# Side-chain replacements in a minibinder against Transducin beta-like protein 2

The starting design, a 92-residue minibinder, lays its second strand alongside a strand of Transducin beta-like protein 2 and rests its second helix on the neighboring surface.

Target sequence: MVTVSKDGTWKLWDTDVEYKKQQDPYLLRTARCEVSEGSRIALSPDARVAAVSSGCNVAMFSTATGELEEEFRSVHSEEITDLKFDINSRYLVCSGDRAIRVFHNVPGYRAAIQDMQAMLKKASNEAMRQRLEQQIKDAQSALDTVFATSKN

Starting design: GLTLKDFKKFLQDYIGKKLKPNEKLKVKIKPFEDPDGNPPYYGALEVYFENLEKIGIDESKLAKEVAKFPEVLLPELLKNPGEFIIELKKKN

Predicted complex (target, then binder):
């Protein structure tokens, strides 16, 4: 779960109910961000990326590090009215000025590749290693396709 | 899998039921690019709804519906820019 505050921060909370003793969320991370009246925040379903809007701009952060990974200036000509990730954490959808704009979740692709690379270093099972290698290859290929299509 | 035709049908059904007789809404689908050539919007897409405000449909609600579509649909939209008209469907 993510929240954004007027104090210029966003927060990541653990809401996992398996901890049995308490059902209160735990604060996992606080990071600075640009905030204004009407700022929106969204968390990707895979929990790897937080997107925060401020006015006409969107910033995308790694939830693992809290660092800014991508920033889009002037995404809309008016204030952004909503942010939403698709169910597969592939796209960020923004609304404003009577338009919907859809961006590839590039920070999410990079974070997923890094996670899989870390898992590969620890994997001892050959079937798991082969699966991870194929998933990394597929994810890298998807990124390459995104960059190639943007030059047309 | 889902297609451009499926996406157009979704928009027709969702928006078309909110139109008055003789109302039409043009939908424009195109790549979204920075006009000044500043930071690339890698393969970004725009779906623009001409005269949306006259129909009383909130683009925020549309964004929530569009986000429910599979990611396969969105890559197809980037390869097939164009325009189409939504109008009231006859009931039956």
């Amino acid at each position: 779960m993510v929240t954004v505050s007027k104090d210029g921060t966003w927060k990541l909370w653990d809401t996992d109910v398996e901890y049995k003793k308490q059902q209160d969320p735990y604060l996992l991370r606080t990071a600075r961000c640009e905030v204004s009246e009407g700022s929106r925040i969204a968390l990707s379903p895979d929990a790897r990326v937080a997107a925060v809007s401020s006015g006409c701009n969107v910033a995308m952060f790694s939830t693992a590090t809290g660092e800014l990974e991508e920033e889009f200036r002037s995404v809309h000509s008016e204030e952004i009215t909503d942010l939403k990730f698709d169910i597969n954490s592939r796209y960020l959808v923004c609304s404003g000025d009577r338009a919907i704009r859809v961006f590839h979740n590039v920070p999410g692709y990079r974070a997923a590749i890094q996670d899989m690379q870390a898992m590969l270093k620890k994997a001892s099972n050959e079937a798991m290693r082969q699966r991870l290698e194929q998933q990394i290859k597929d994810a890298q290929s998807a990124l390459d396709t995104v960059f190639a299509t943007s030059k047309n | 899998g889902l297609t451009l035709k499926d996406f157009k049908k979704f928009l027709q059904d969702y928006i078309g039921k909110k139109l008055k007789p003789n109302e039409k809404l043009k939908v424009k689908i195109k790549p979204f690019e920075d006009p000044d050539g500043n930071p690339p919007y890698y393969g970004a897409l725009e779906v623009y709804f001409e005269n949306l405000e006259k129909i009383g449909i909130d683009e925020s609600k549309l964004a929530k519906e569009v986000a429910k579509f599979p990611e396969v649909l969105l890559p197809e939209l980037l390869k097939n820019p164009g325009e189409f008209i939504i109008e009231l469907k006859k009931k039956n």

Binder L45, V47 and F49 form backbone hydrogen bonds with target V102, I100 and R98. All structures and outcomes here are computed, not measured, and real binding may differ. Each candidate is built on and compared with the template, the best design so far.

## P40K

Binder P40 sits in a loop without steady target contact. Would I regret ordering P40K? Not really; predicted binding is about the same. The lysine reaches target E70 and F72 and hydrogen-bonds to the backbone of target E71, apparently to little benefit. The template keeps proline.

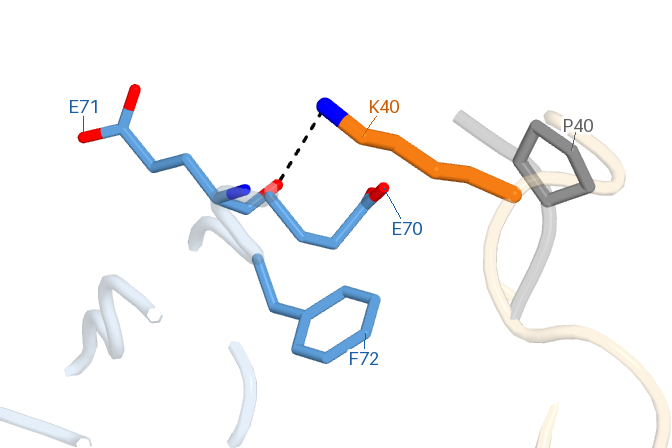
P40K, with the old side chain gray, the new one orange, and target E70, E71 and F72 blue. Each close-up shows one of several predicted models, with close polar atoms joined by dashes; only those that persist from model to model count as bonds in the text.

## K64E

Binder K64, in the second helix, forms a salt bridge with target D82. After K64E, does the binder hold on more or less avidly? Apparently neither, in the model. The glutamate lies against target K84 instead, so one favorable charge neighbor may substitute for another. K64 stays.

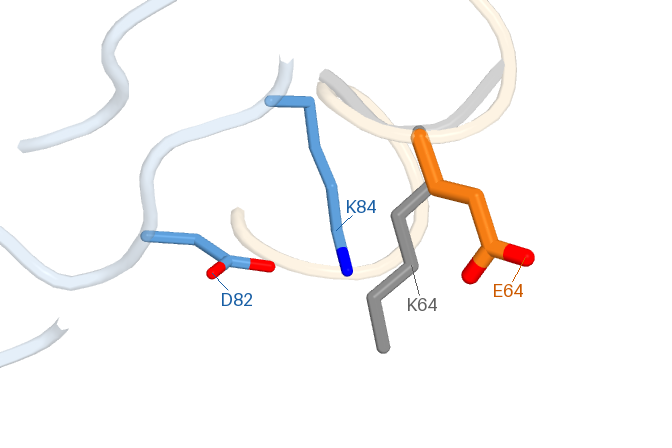
K64E beside target D82 and K84.

## V47A + L62M

Binder V47 pairs its backbone with target I100, which the binder's helical L62 grazes. Is binding impaired by V47A + L62M? Yes, it is predicted to weaken, and both are dropped. The backbone bond survives, but binder A63 loses contact with target I100. The smaller alanine may loosen this hydrophobic patch, though the methionine could also be responsible.

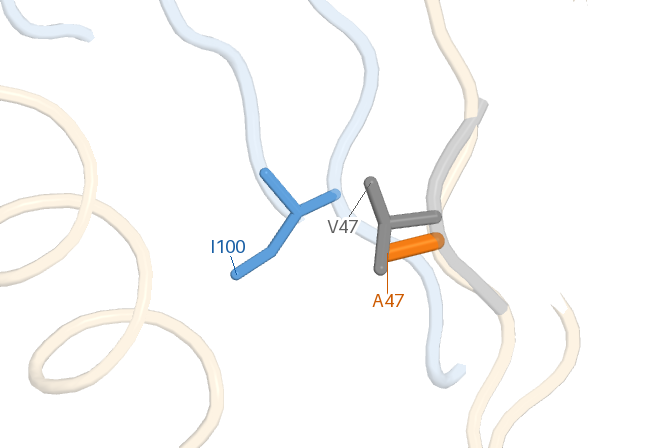
V47A beside target I100.

## G43A + L74P

Binder loop residue G43 skims target H104, V146, T149 and S150, while helical L74 rests on target Y91. Is G43A + L74P an order I'd regret? Probably; modelled binding gets worse, so the template stands. The alanine only brushes the target, and position 74 loses its contact. Proline may also distort the helix, but the two effects cannot be separated.

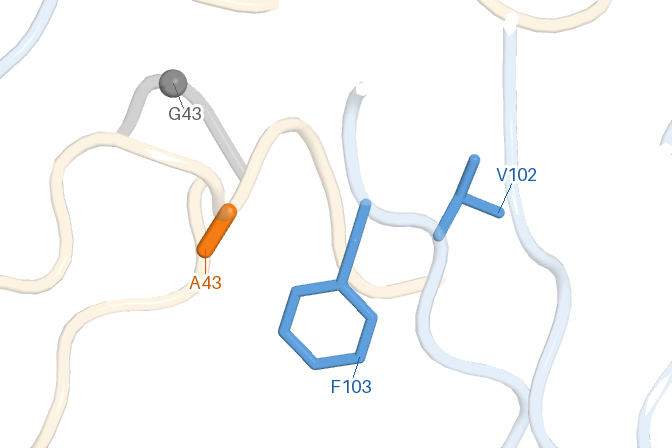
G43A near target V102 and F103, with the old binder laid onto the new pose.

## E53W

Binder loop residue E53 forms a salt bridge with target R98. Does E53W make binding more or less avid? Neither, by prediction, and it is not adopted. Tryptophan hardly reaches R98, which suggests that this salt bridge is dispensable.

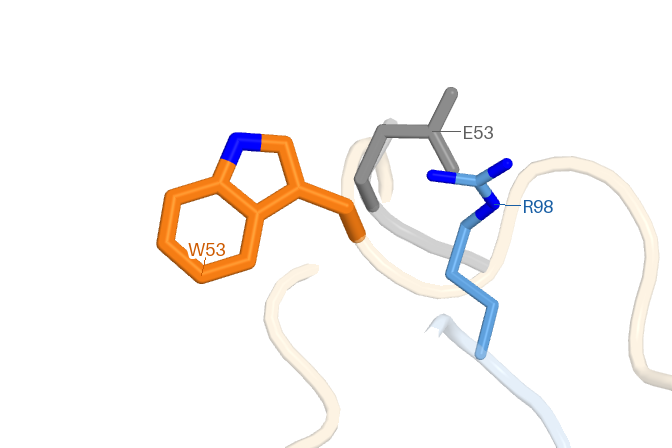
E53W beside target R98.

## F32E + L74F

Binder loop residue F32 lies against target R101 and F103, and binder L74 against target Y91. Does F32E + L74F impair binding? No, it is expected to be preserved. The glutamate trades aromatic packing for a salt bridge with target R101, while the new phenylalanine touches target Y91 and V102. Gains and losses may cancel; neither replacement is kept.

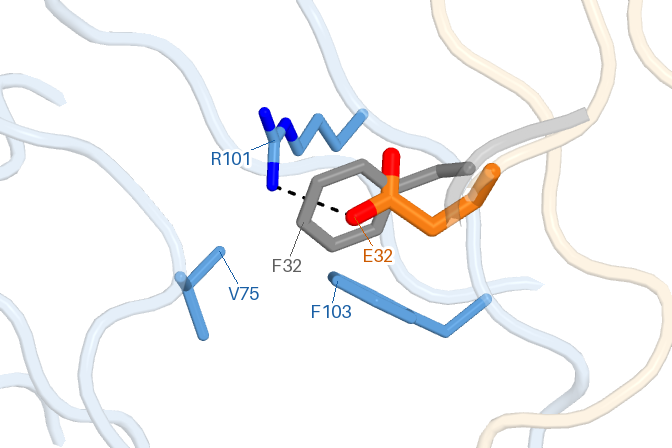
F32E with target V75, R101 and F103.

## V47M + L52T

Binder V47 bonds to the backbone of target I100, and binder L52 leans on target R98 from a loop. Would ordering V47M + L52T be cause for regret? Not really; computed binding holds level, and the template is unchanged. Methionine keeps the backbone bond and adds packing against I100, perhaps offsetting threonine's fainter contact with R98.

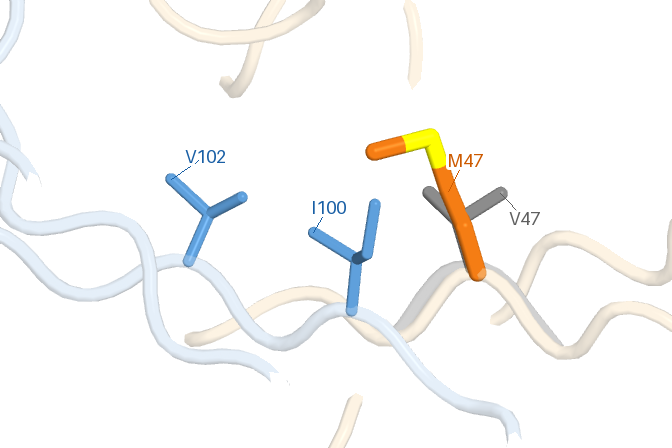
V47M with target I100 and V102.

## Y42H + P75V

Binder loop residue Y42 sits against target F147, and the binder's helical P75 grazes target Y91. After Y42H + P75V, is the target bound more or less avidly? Far less avidly, the prediction suggests, and the pair is discarded. The binder cannot be placed reliably, so its new contacts are unknown. Losing the tyrosine's packing is a plausible cause, but a role for the valine cannot be excluded.

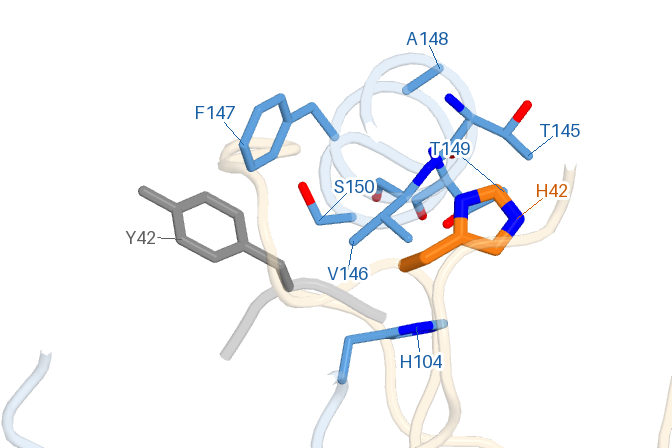
Y42H laid onto the earlier design's pose, near target H104, V146, F147 and S150.

## P75K

Binder P75, with its glancing contact to target Y91, now changes alone. Is binding impaired by P75K? Not at all; predicted binding is enhanced, and this candidate becomes the template. The lysine has no steady partner on the target. Elsewhere, binder F32 meets target V75, the backbone of binder V66 bonds to target Y91, and binder S60 trades its hydrogen bond to target D82 for packing against T81. Removing a helical proline may let the helix settle better.

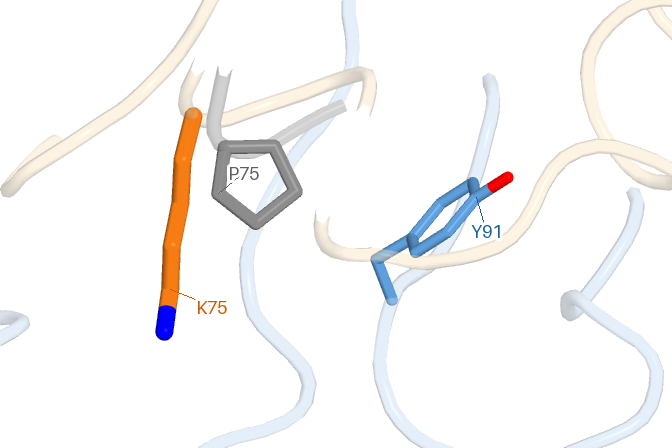
P75K near target Y91.

## E59G

In this template, binder E59 in the second helix hydrogen-bonds to target T81 and the D97 backbone, and lies against target S95, G96 and R98. Would I regret ordering E59G? Probably; binding is computed to worsen, so E59 stays. Glycine merely brushes S95, and binder K64 loses its salt bridge. The likely cost is a lost polar anchor, possibly with a less stable helix.

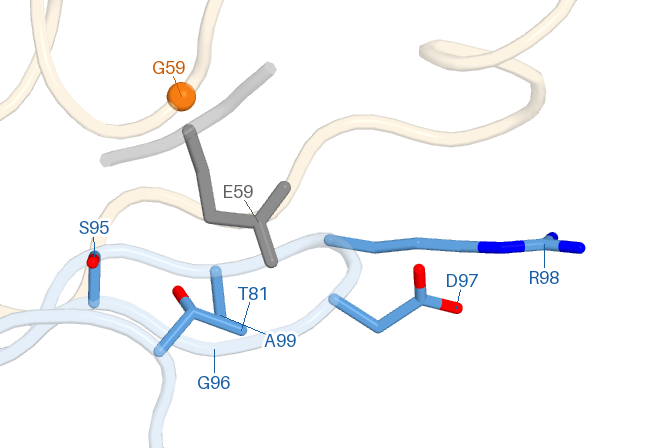
E59G with target T81 and S95 through A99.

## D36K + L78E

Neither binder D36, in a loop, nor L78, in the second helix, touches the target steadily. After D36K + L78E, is binding more or less avid? More avid, the model suggests, and both join the template. The new side chains also lack steady contacts. Binder Y42, however, gains a backbone bond with target H104 and packing against V106 and V146, while some packing elsewhere is lost. The benefit seems indirect and cannot be assigned to either replacement.

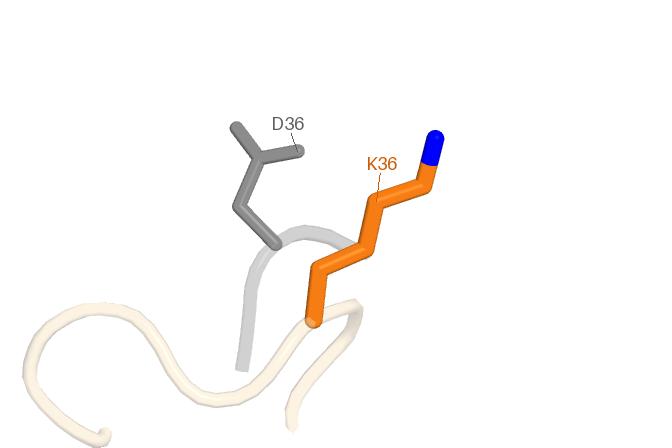
D36K, with no target residue close enough to draw.

## D34N + I55V

In the binder's loops, D34 skims target S150 and I55 has no lasting target contact. Does D34N + I55V impair binding? No, it is preserved in the prediction. Neither new residue engages the target, which probably explains the indifference, and neither is carried forward.

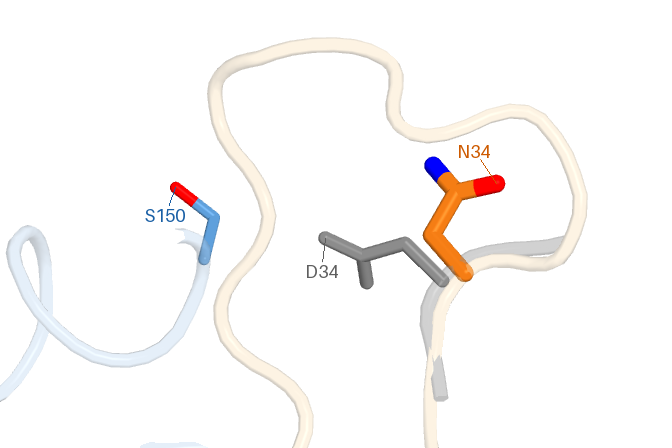
D34N near target S150.

## K5E + L45F

Binder K5, in the first helix, has no steady target contact, while strand residue L45 meets target V102 through both backbone and side chain. Is K5E + L45F a regrettable order? Not really; expected binding is about the same, and the template stands. The glutamate stays off the target, and phenylalanine keeps both kinds of contact, suggesting room for a larger hydrophobic residue.

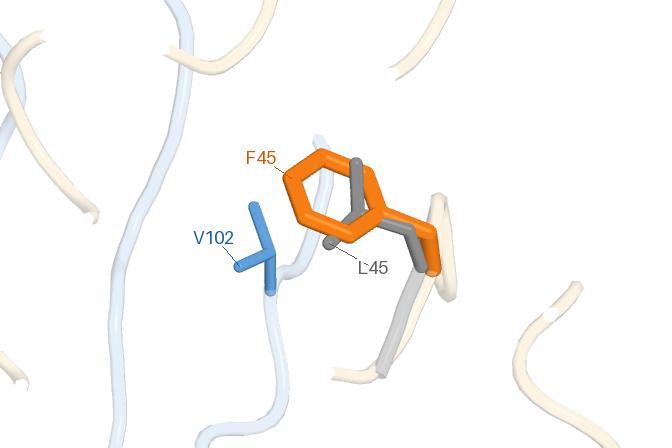
L45F beside target V102.

## L74F

Binder L74 still rests on target Y91. With L74F alone, does the binder hold more or less avidly? Less avidly, by prediction, so leucine stays. The ring touches target Y91 and H104, but binder Y42 and A44 lose their backbone bonds to target H104 and V102. Its bulk may disturb this pairing. The starting design lacks those bonds, which could explain why it tolerates F32E + L74F, though F32E might also compensate.

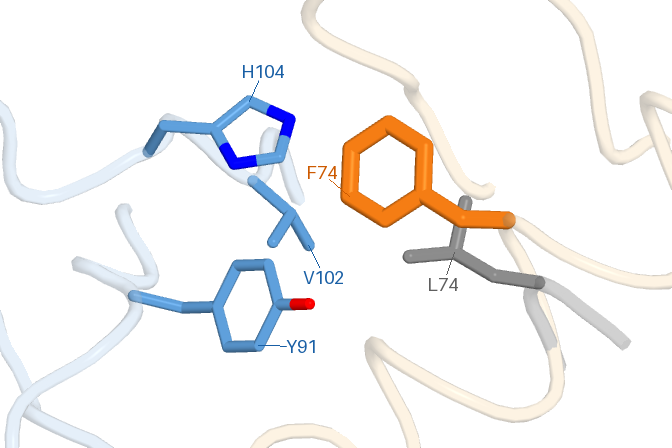
L74F with target Y91, V102 and H104.

## A44G

Binder strand residue A44 pairs with the backbone of target V102 and nestles against V102 and H104. Is binding impaired by A44G? Yes, in the model, and alanine is retained. Glycine loses the backbone bond and scarcely meets V102. The methyl group probably both fills space and steadies the strand.

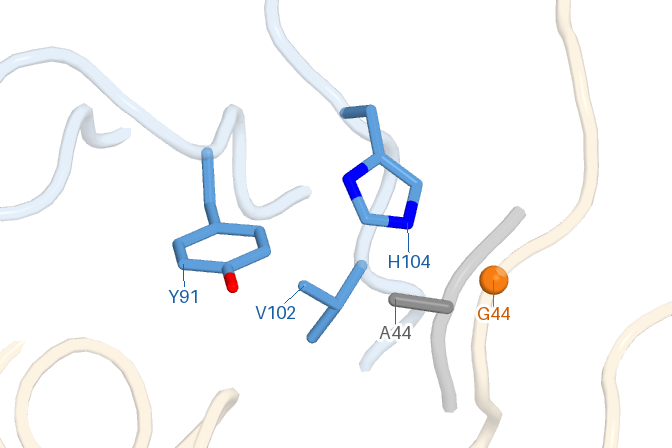
A44G with target Y91, V102 and H104.

## What the target wants from a binder

The best design carries D36K + P75K + L78E. It is predicted to bind far better than the start, with a confidently modelled interface.

Final design: GLTLKDFKKFLQDYIGKKLKPNEKLKVKIKPFEDPKGNPPYYGALEVYFENLEKIGIDESKLAKEVAKFPEVLLKELEKNPGEFIIELKKKN

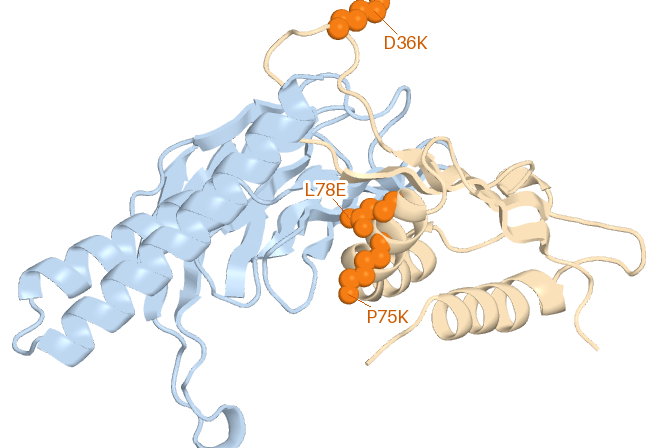
The final complex, with the target pale blue, the binder pale orange, and side chains that differ from the start as orange spheres.

The predictions favor backbone pairing from binder Y42 to F49 along target H104 to R98. On the binder, alanine beats glycine at 44, leucine or phenylalanine suits 45, and valine or methionine suits 47. Aromatic side chains flank this strand, with binder Y41 against target F72 and F103, and binder Y42 against target V106, V146 and F147.

On the binder's helix, the predictions favor glutamate at 59, bonding to target T81, and leucine at 74, against target Y91. They also favor lysine over proline at 75, and D36K + L78E as a pair, although none of these steadily touches the target. The salt bridges from binder E53 and K64 appear replaceable.

The predictions argue against glycine at binder positions 44 and 59, and against phenylalanine at 74 once the strand pairing has lengthened. V47A + L62M, G43A + L74P and especially Y42H + P75V are also disfavored, though only as pairs.